Client: The target is a colicin D immunity protein domain-containing protein from Actinomycetes: MYDQRLLAAAQRILDGDDSANAVSALEGVLLDDYPDDERFDDLLEAVTLYAPGMRSPYIGRAEIRDAVRQALNAVDPDQ

The starting nanobody, numbered sequentially, is: QVKLQESGGGLVQPGESLTLSCAVSVRRLIPVIMGWYRQAPGKQREMVASINILGETEYLDSVKGRFTVSRDNTKNTVKLQMNSLKPEDTAIYYCNARSRRLGEFEDYWGQGTQVTVSS

A model of the two together, with the target as the first chain:
């Protein structure tokens, strides 16, 4: 079962809004609601690294969408 | 707030080694780049070594082959192994961490640790 705020912020990105504001909103949810939850370590790293157009080690739009997708799969209550 | 704690400085003879260590003690900070800078009397602060979250490194030309930077991403620590030390390596060494938080680039500095190589 997903937290409502987490799902909304993540789905916004999956729906195509990978703006700085959208990614920062997701980061805010992770910091506020999941500060010690290791399930989101990879996602928190990805949002920290998200800067499209910048060179390594920063990541772009495809990578942030993949990280969000992976994080939602990891919190599926049926797994 | 972010707190960087350096250790390992001291007085050594030429040719000896030192290991500097630095830990970032801010909860949930993910340093994208960590590194070491130094400042000798009368000179500007200069980058000595850096290492990013993927383990890619950069070095000041005059320390290549003598200094090795490494990091532990689990503990957010960075170390500088300094071998074959020379008097010209004498300086205050500063730990640095660079990150992003809520869309902002942030840059954090330690207090500095003195390294003195006698001539």
């Amino acid at each position: 079962m997903y937290d409502q705020r987490l799902l909304a912020a993540a789905q916004r990105i999956l729906d195509g809004d990978d703006s700085a504001n959208a990614v920062s909103a997701l980061e805010g949810v992770l910091l506020d609601d999941y500060p010690d939850d290791e399930r989101f370590d990879d996602l928190l790293e990805a949002v920290t690294l998200y800067a499209p157009g910048m060179r390594s080690p920063y990541i772009g739009r495809a990578e942030i969408r993949d990280a969000v997708r992976q994080a939602l799969n990891a919190v599926d209550p049926d797994q | 707030q972010v707190k960087l704690q350096e250790s390992g400085g001291g007085l050594v003879q030429p040719g000896e080694s030192l290991t500097l260590s630095c830990a970032v003690s801010v909860r949930r900070l993910i340093p994208v780049i960590m590194g070491w800078y130094r400042q000798a009397p009368g000179k500007q602060r200069e980058m000595v070594a850096s290492i990013n979250i993927l383990g890619e490194t950069e070095y000041l030309d005059s320390v290549k082959g003598r200094f090795t930077v490494s990091r532990d991403n689990t503990k957010n620590t960075v170390k500088l192994q300094m071998n074959s030390l020379k008097p010209e390596d004498t300086a205050i060494y500063y730990c640095n961490a660079r990150s992003r938080r809520l869309g902002e680039f942030e840059d954090y500095w330690g207090q500095g640790t003195q390294v003195t190589v006698s001539s």

How does it sit?

Consultant: In CDR1, R27 and R28 form salt bridges with target D36 and D41, while I30 and V32 cover a patch including target L44, T48, L49 and Y58. CDR2 gathers around target S56 and P57. In CDR3, R100 reaches target Y50, L102 meets target E27 and L31, and F105 rests against target M54 and Y58. All structures and outcomes here are computed, not measured. Each trial modifies the template, the best design so far.

Client: Does S99A with L102T outperform the template?

Consultant: No, it is predicted to underperform badly, with no reliable pose. S99 only grazes target T48, but L102 lies against target E27 and L31. Threonine may cover them poorly, though either mutation could be responsible.

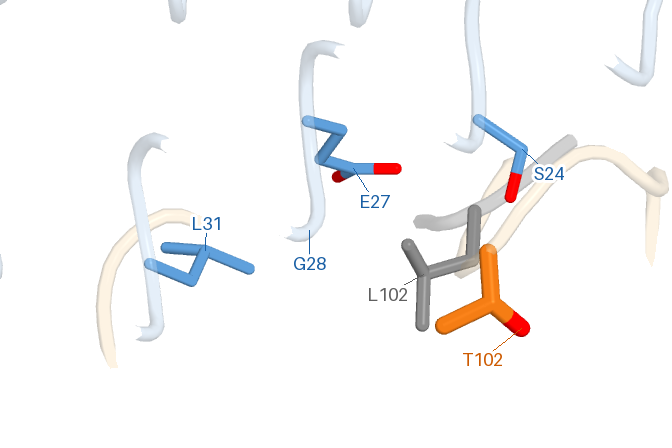
L102T near target E27 and L31, with the old side chain gray, the new orange and target residues blue. These views use one predicted model apiece and draw its polar contacts as dashes; some don't hold up in repeat predictions, and the text doesn't count them.

Client: Would N52P, I53L, E56Q and L102T mature affinity?

Consultant: No, predicted affinity erodes sharply, and placement becomes uncertain. In the template, N52 and I53 touch target P57, and E56 hydrogen-bonds to target S56. Proline could distort that loop, and L102 changes too.

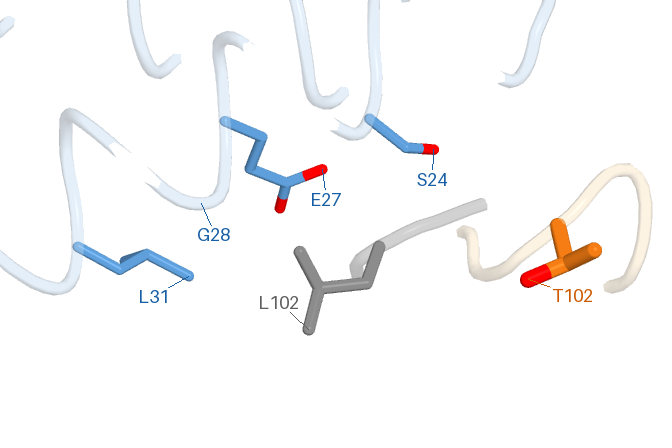
L102T near target E27 and L31, overlaid on the template's pose.

Client: How do E56D, S99M, R100Y and L102T change binding?

Consultant: They greatly erode predicted binding, leaving no dependable pose. Shorter aspartate may miss target S56, and tyrosine may not replace R100's hydrogen bond to the target Y50 backbone.

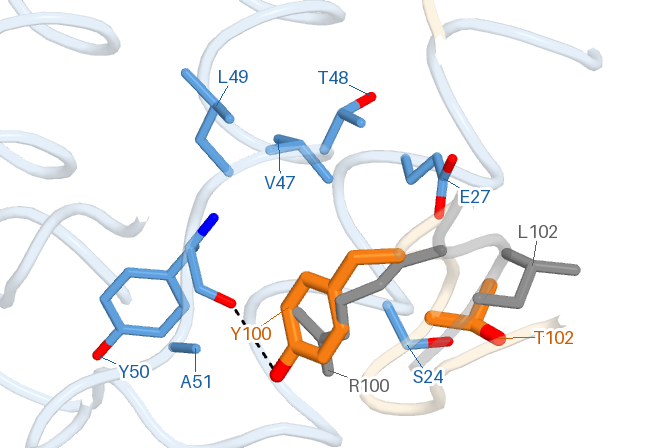
R100Y and L102T near target E27, T48 and Y50.

Client: Does V32F beat the template?

Consultant: No, it is predicted to do far worse, without settling into place. V32 nestles among target L49, P57 and Y58, where an aromatic ring is probably too bulky.

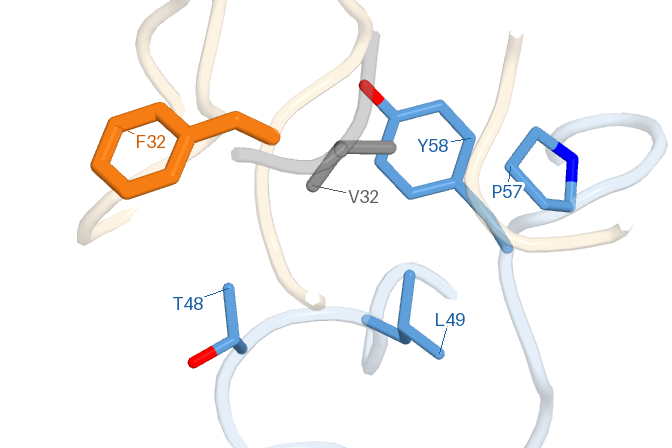
V32F near target L49, P57 and Y58, overlaid on the template's pose.

Client: Are N52I, I53K, L102R and F105S affinity-maturing?

Consultant: No, expected affinity falls steeply, and no clear pose emerges. I53 touches target L49, L102 target L31, and F105 target Y58. Putting charged or polar groups at all three plausibly spoils the hydrophobic fit.

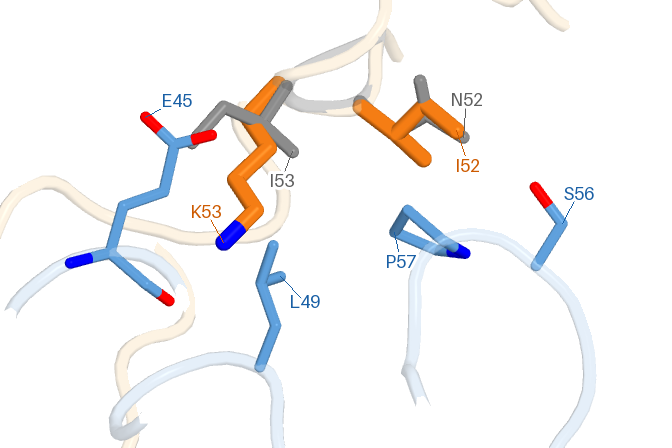
I53K and N52I near target E45, L49 and P57, overlaid on the template's pose.

Client: What do L102V and G103T do to binding?

Consultant: They severely weaken it in the prediction, and the pose is unreliable. Valine has less reach toward target L31, while threonine may crowd the spot where G103 skims target S24 and E27.

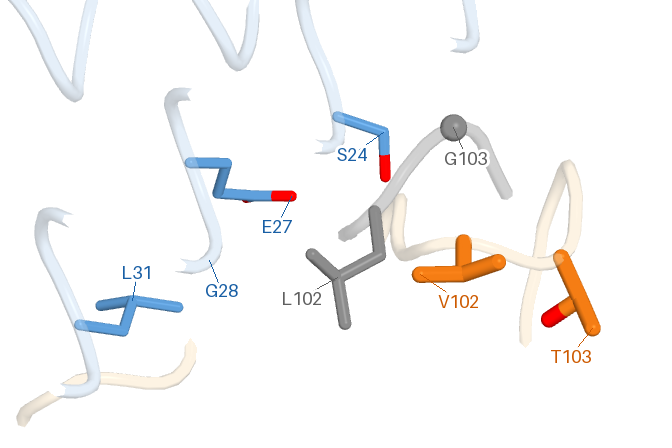
L102V and G103T near target S24, E27 and L31.

Client: Does R100Y with G103T outperform the template?

Consultant: No, it is predicted to fall far short, again without a trustworthy placement. L102 stays this time, so losing R100's bond to target Y50, or glycine's flexibility, may be enough.

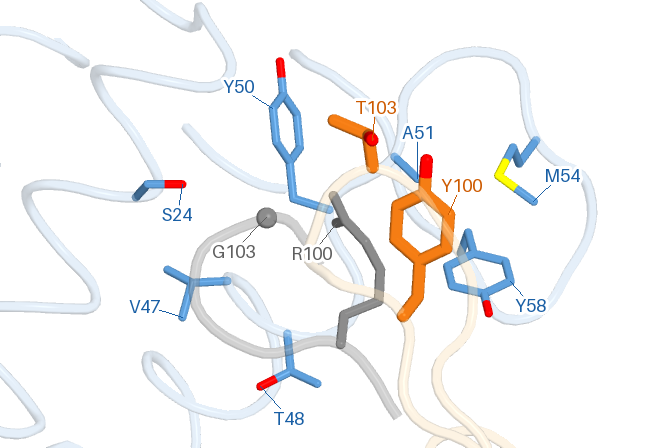
R100Y and G103T near target S24 and Y50, overlaid on the template's pose.

Client: Would V32I, S99T, R101I and E104V mature affinity?

Consultant: Yes, predicted affinity improves, and this becomes the template. I32 keeps target L49 and Y58 and trades target P57 for T48, suggesting that one extra carbon fits where a ring does not. Positions 99 and 101 still only brush the target, and 104 makes no lasting contact. No mutation can take sole credit.

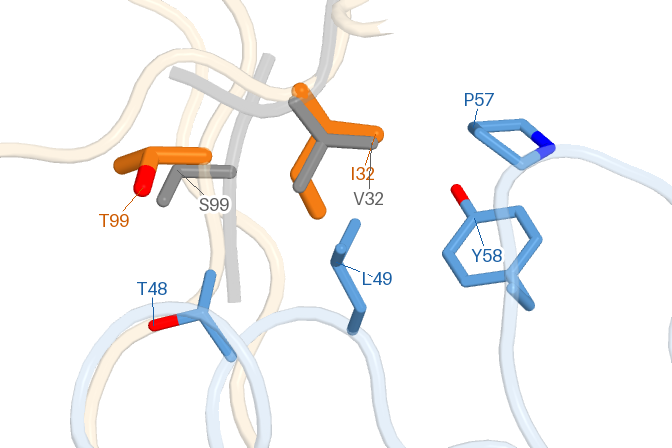
V32I and S99T near target T48, L49 and Y58.

Client: How does F105Y change binding?

Consultant: It erodes predicted binding heavily, leaving the pose in doubt. F105 rests against target Y58, and the added hydroxyl may lack room or a hydrogen-bond partner.

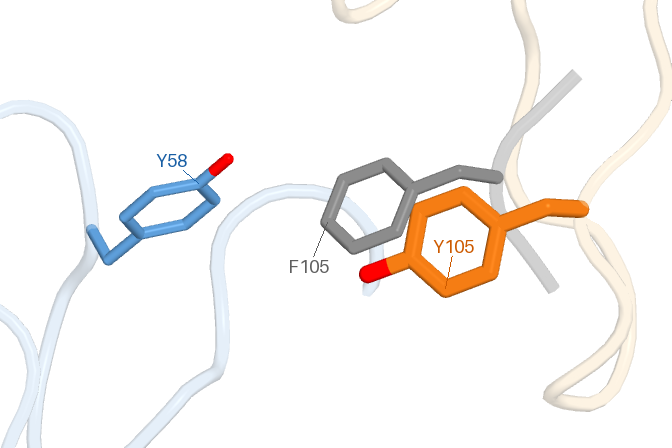
F105Y beside target Y58.

Client: Does I33Y do better than the template?

Consultant: Yes, it is predicted to outperform it, and is carried forward. I33 has no persistent target contact, whereas tyrosine lightly touches target P57 and Y58. The longer side chain may extend the interface's edge.

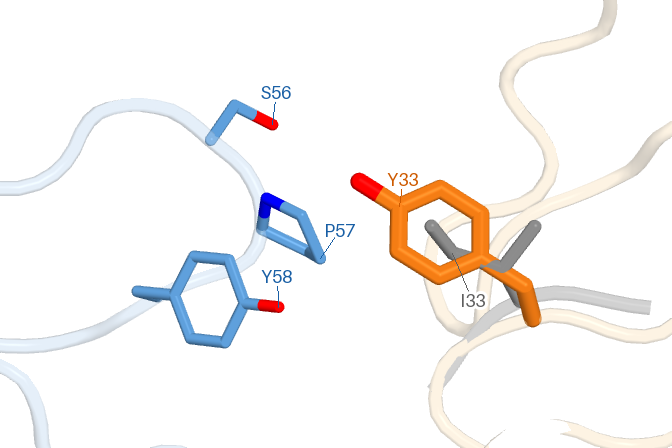
I33Y near target S56, P57 and Y58.

Client: Is N52D with R100I affinity-maturing?

Consultant: No, computed affinity drops sharply, with no convincing pose. Isoleucine's side chain cannot hydrogen-bond to target Y50, and aspartate brings a charge beside target P57 on an already acidic protein. Either could hurt.

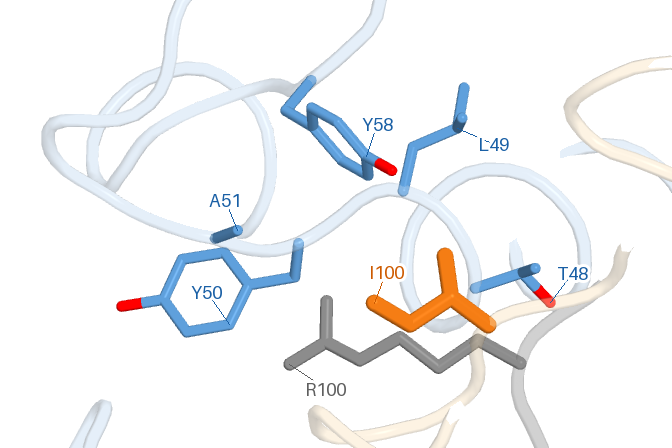
R100I near target T48 and Y50, overlaid on the template's pose.

Client: What effect do E56D, R100S, L102V and G103S have?

Consultant: They greatly erode expected binding, and the nanobody finds no clear position. The side chains reaching target S56, Y50 and L31 all shorten, so several contacts may fail together.

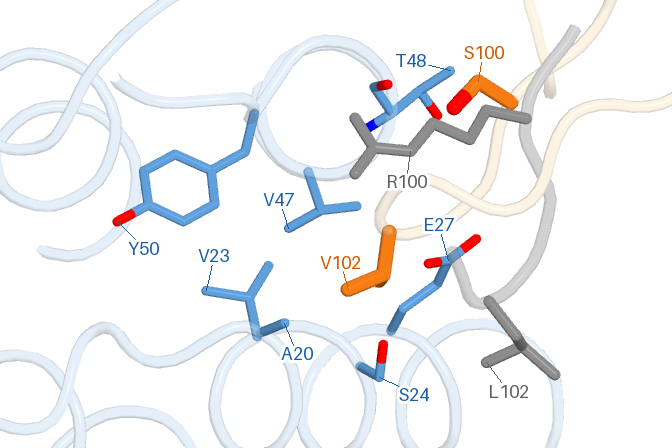
L102V and R100S near target E27 and Y50, overlaid on the template's pose.

Client: Does N52S outperform the template?

Consultant: No, predicted performance is on par, so the template stays. Serine touches target P57 more lightly than asparagine, apparently at little cost.

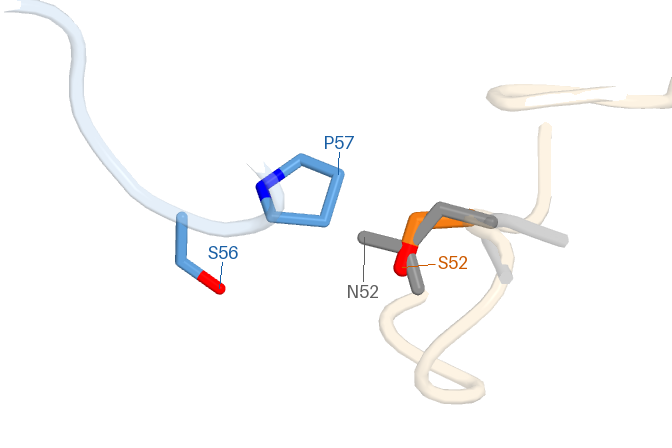
N52S near target S56 and P57.

Client: Would T99V and F105L mature affinity?

Consultant: No, modelled affinity erodes markedly. V99 loses the faint contact with target T48, and L105 only grazes target Y58. Y33 gains contact with target P57 and R100 with target T48, but I30 and I32 lose T48, and I30 also loses target E45. The phenylalanine ring may help seat the whole interface, though T99V could contribute.

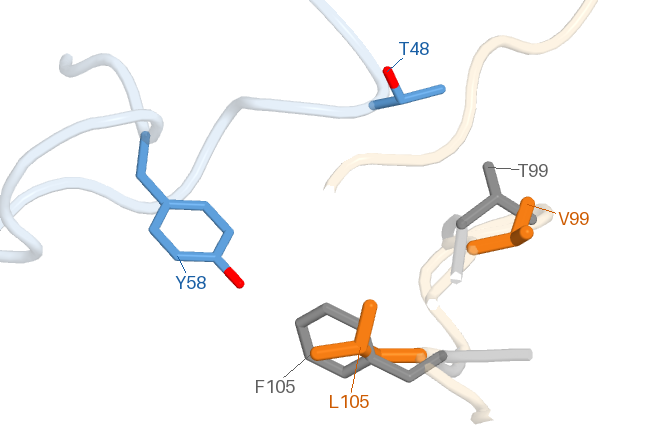
F105L and T99V near target T48 and Y58.

Client: How do R27M, R28Y, L54V and T99S alter binding?

Consultant: Predicted binding suffers greatly, and placement is uncertain. In this template, R27 forms a salt bridge with target D41, and R28 hydrogen-bonds to the target P35 backbone. Removing both positive charges beside an acidic stretch is a plausible cause.

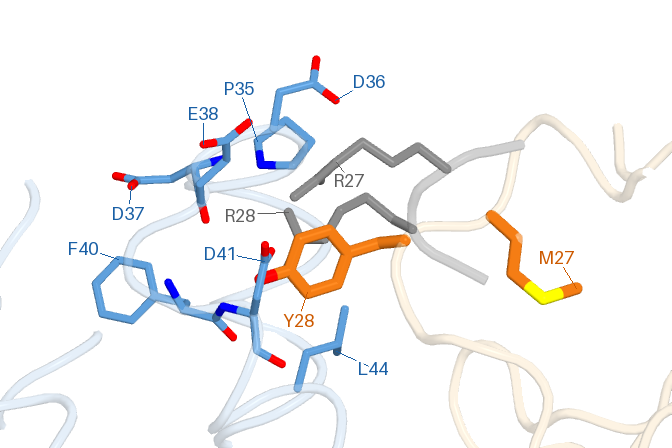
R28Y and R27M near target P35, E38 and D41, overlaid on the template's pose.

Client: Do Y33A, N52A, L54N and R100K beat the template?

Consultant: No, they are predicted to do far worse, with no credible pose. The first three alter side chains around target P57, while lysine keeps arginine's charge but may miss target Y50. Their effects cannot be separated.

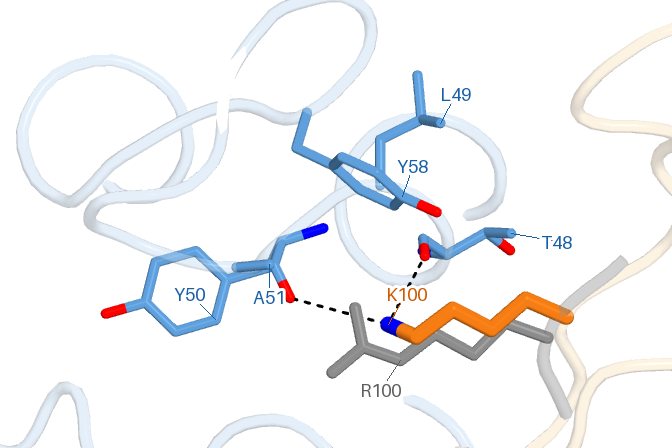
R100K near target T48, Y50 and Y58.

Client: Would N52S with L54N be affinity-maturing?

Consultant: Yes, predicted affinity rises, and both join the template. N54 keeps leucine's contact with target P57 and adds a hydrogen bond to target S56. S52 still touches P57, and Y33 now sits more firmly against it. Since N52S alone is neutral, L54N probably drives the gain, at least alongside serine.

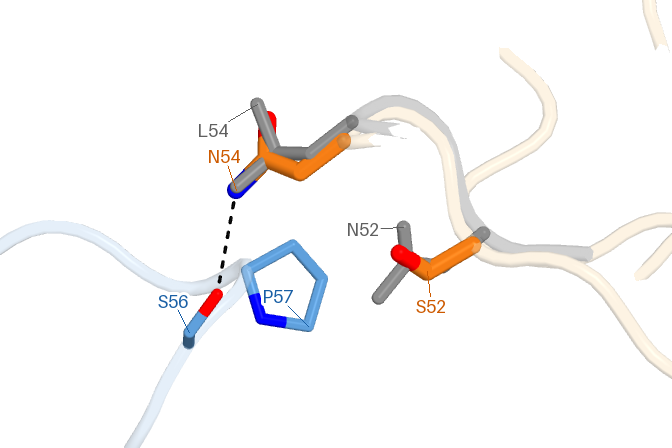
L54N and N52S near target S56 and P57.

Client: What do I30V, R98Q, R100K and V104P do?

Consultant: They erode computed binding substantially. V30 loosens contact with target E45 and T48, and K100 bonds to the backbone of target T48 instead of Y50. S52 loses target P57, though R28 gains contact with target P35. Positions 98 and 104 remain off the interface, but could affect loop shape.

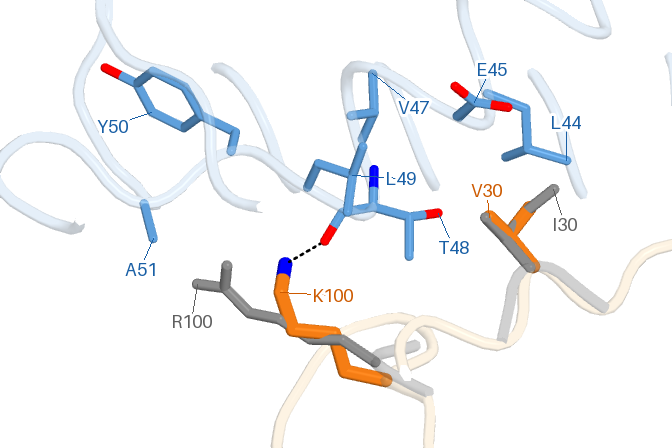
R100K and I30V near target E45, T48 and Y50.

Client: Does P31L outperform the template?

Consultant: No, it is predicted to be about level, and is not kept. Neither side chain makes steady contact with the target.

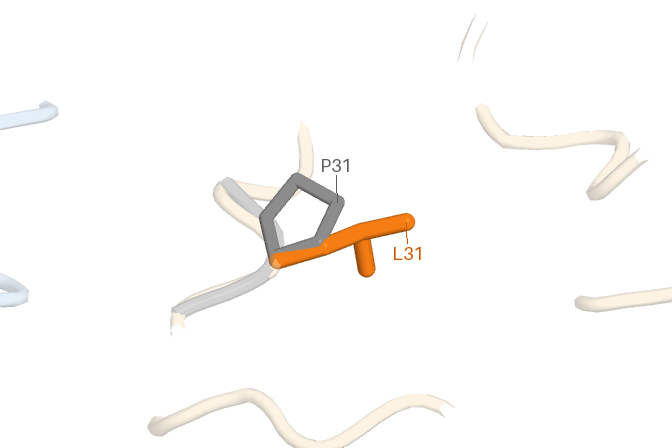
P31L, with no target residue close enough to be drawn.

Client: Which design is best overall?

Consultant: The one carrying V32I, I33Y, N52S, L54N, S99T, R101I and E104V, predicted to bind far better than the start, with a confidently modelled interface: QVKLQESGGGLVQPGESLTLSCAVSVRRLIPIYMGWYRQAPGKQREMVASISINGETEYLDSVKGRFTVSRDNTKNTVKLQMNSLKPEDTAIYYCNARTRILGVFEDYWGQGTQVTVSS

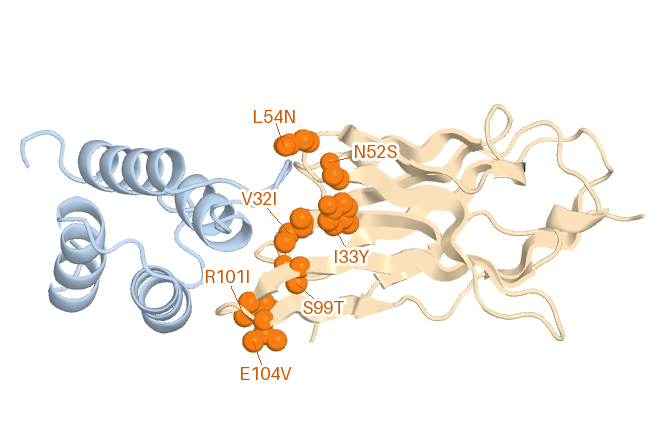
The final complex, with the target pale blue, the binder pale orange and side chains differing from the start as orange spheres.

Client: What does this target want from a binder?

Consultant: The predictions favor arginines at binder positions 27 and 28 facing target E38 and D41, and medium aliphatic side chains at 30, 32 and 53 over target T48 and L49. Around target S56 and P57, they favor tyrosine at 33, serine or asparagine at 52, and hydrogen-bonding N54 and E56. CDR3 does best with F105 against target Y58, R100 reaching target Y50, and L102 against target E27 and L31.

The clearest things to avoid are phenylalanine at 32 and tyrosine at 105. Every variant replacing R100, L102 or G103 also fares far worse, though always with other mutations present.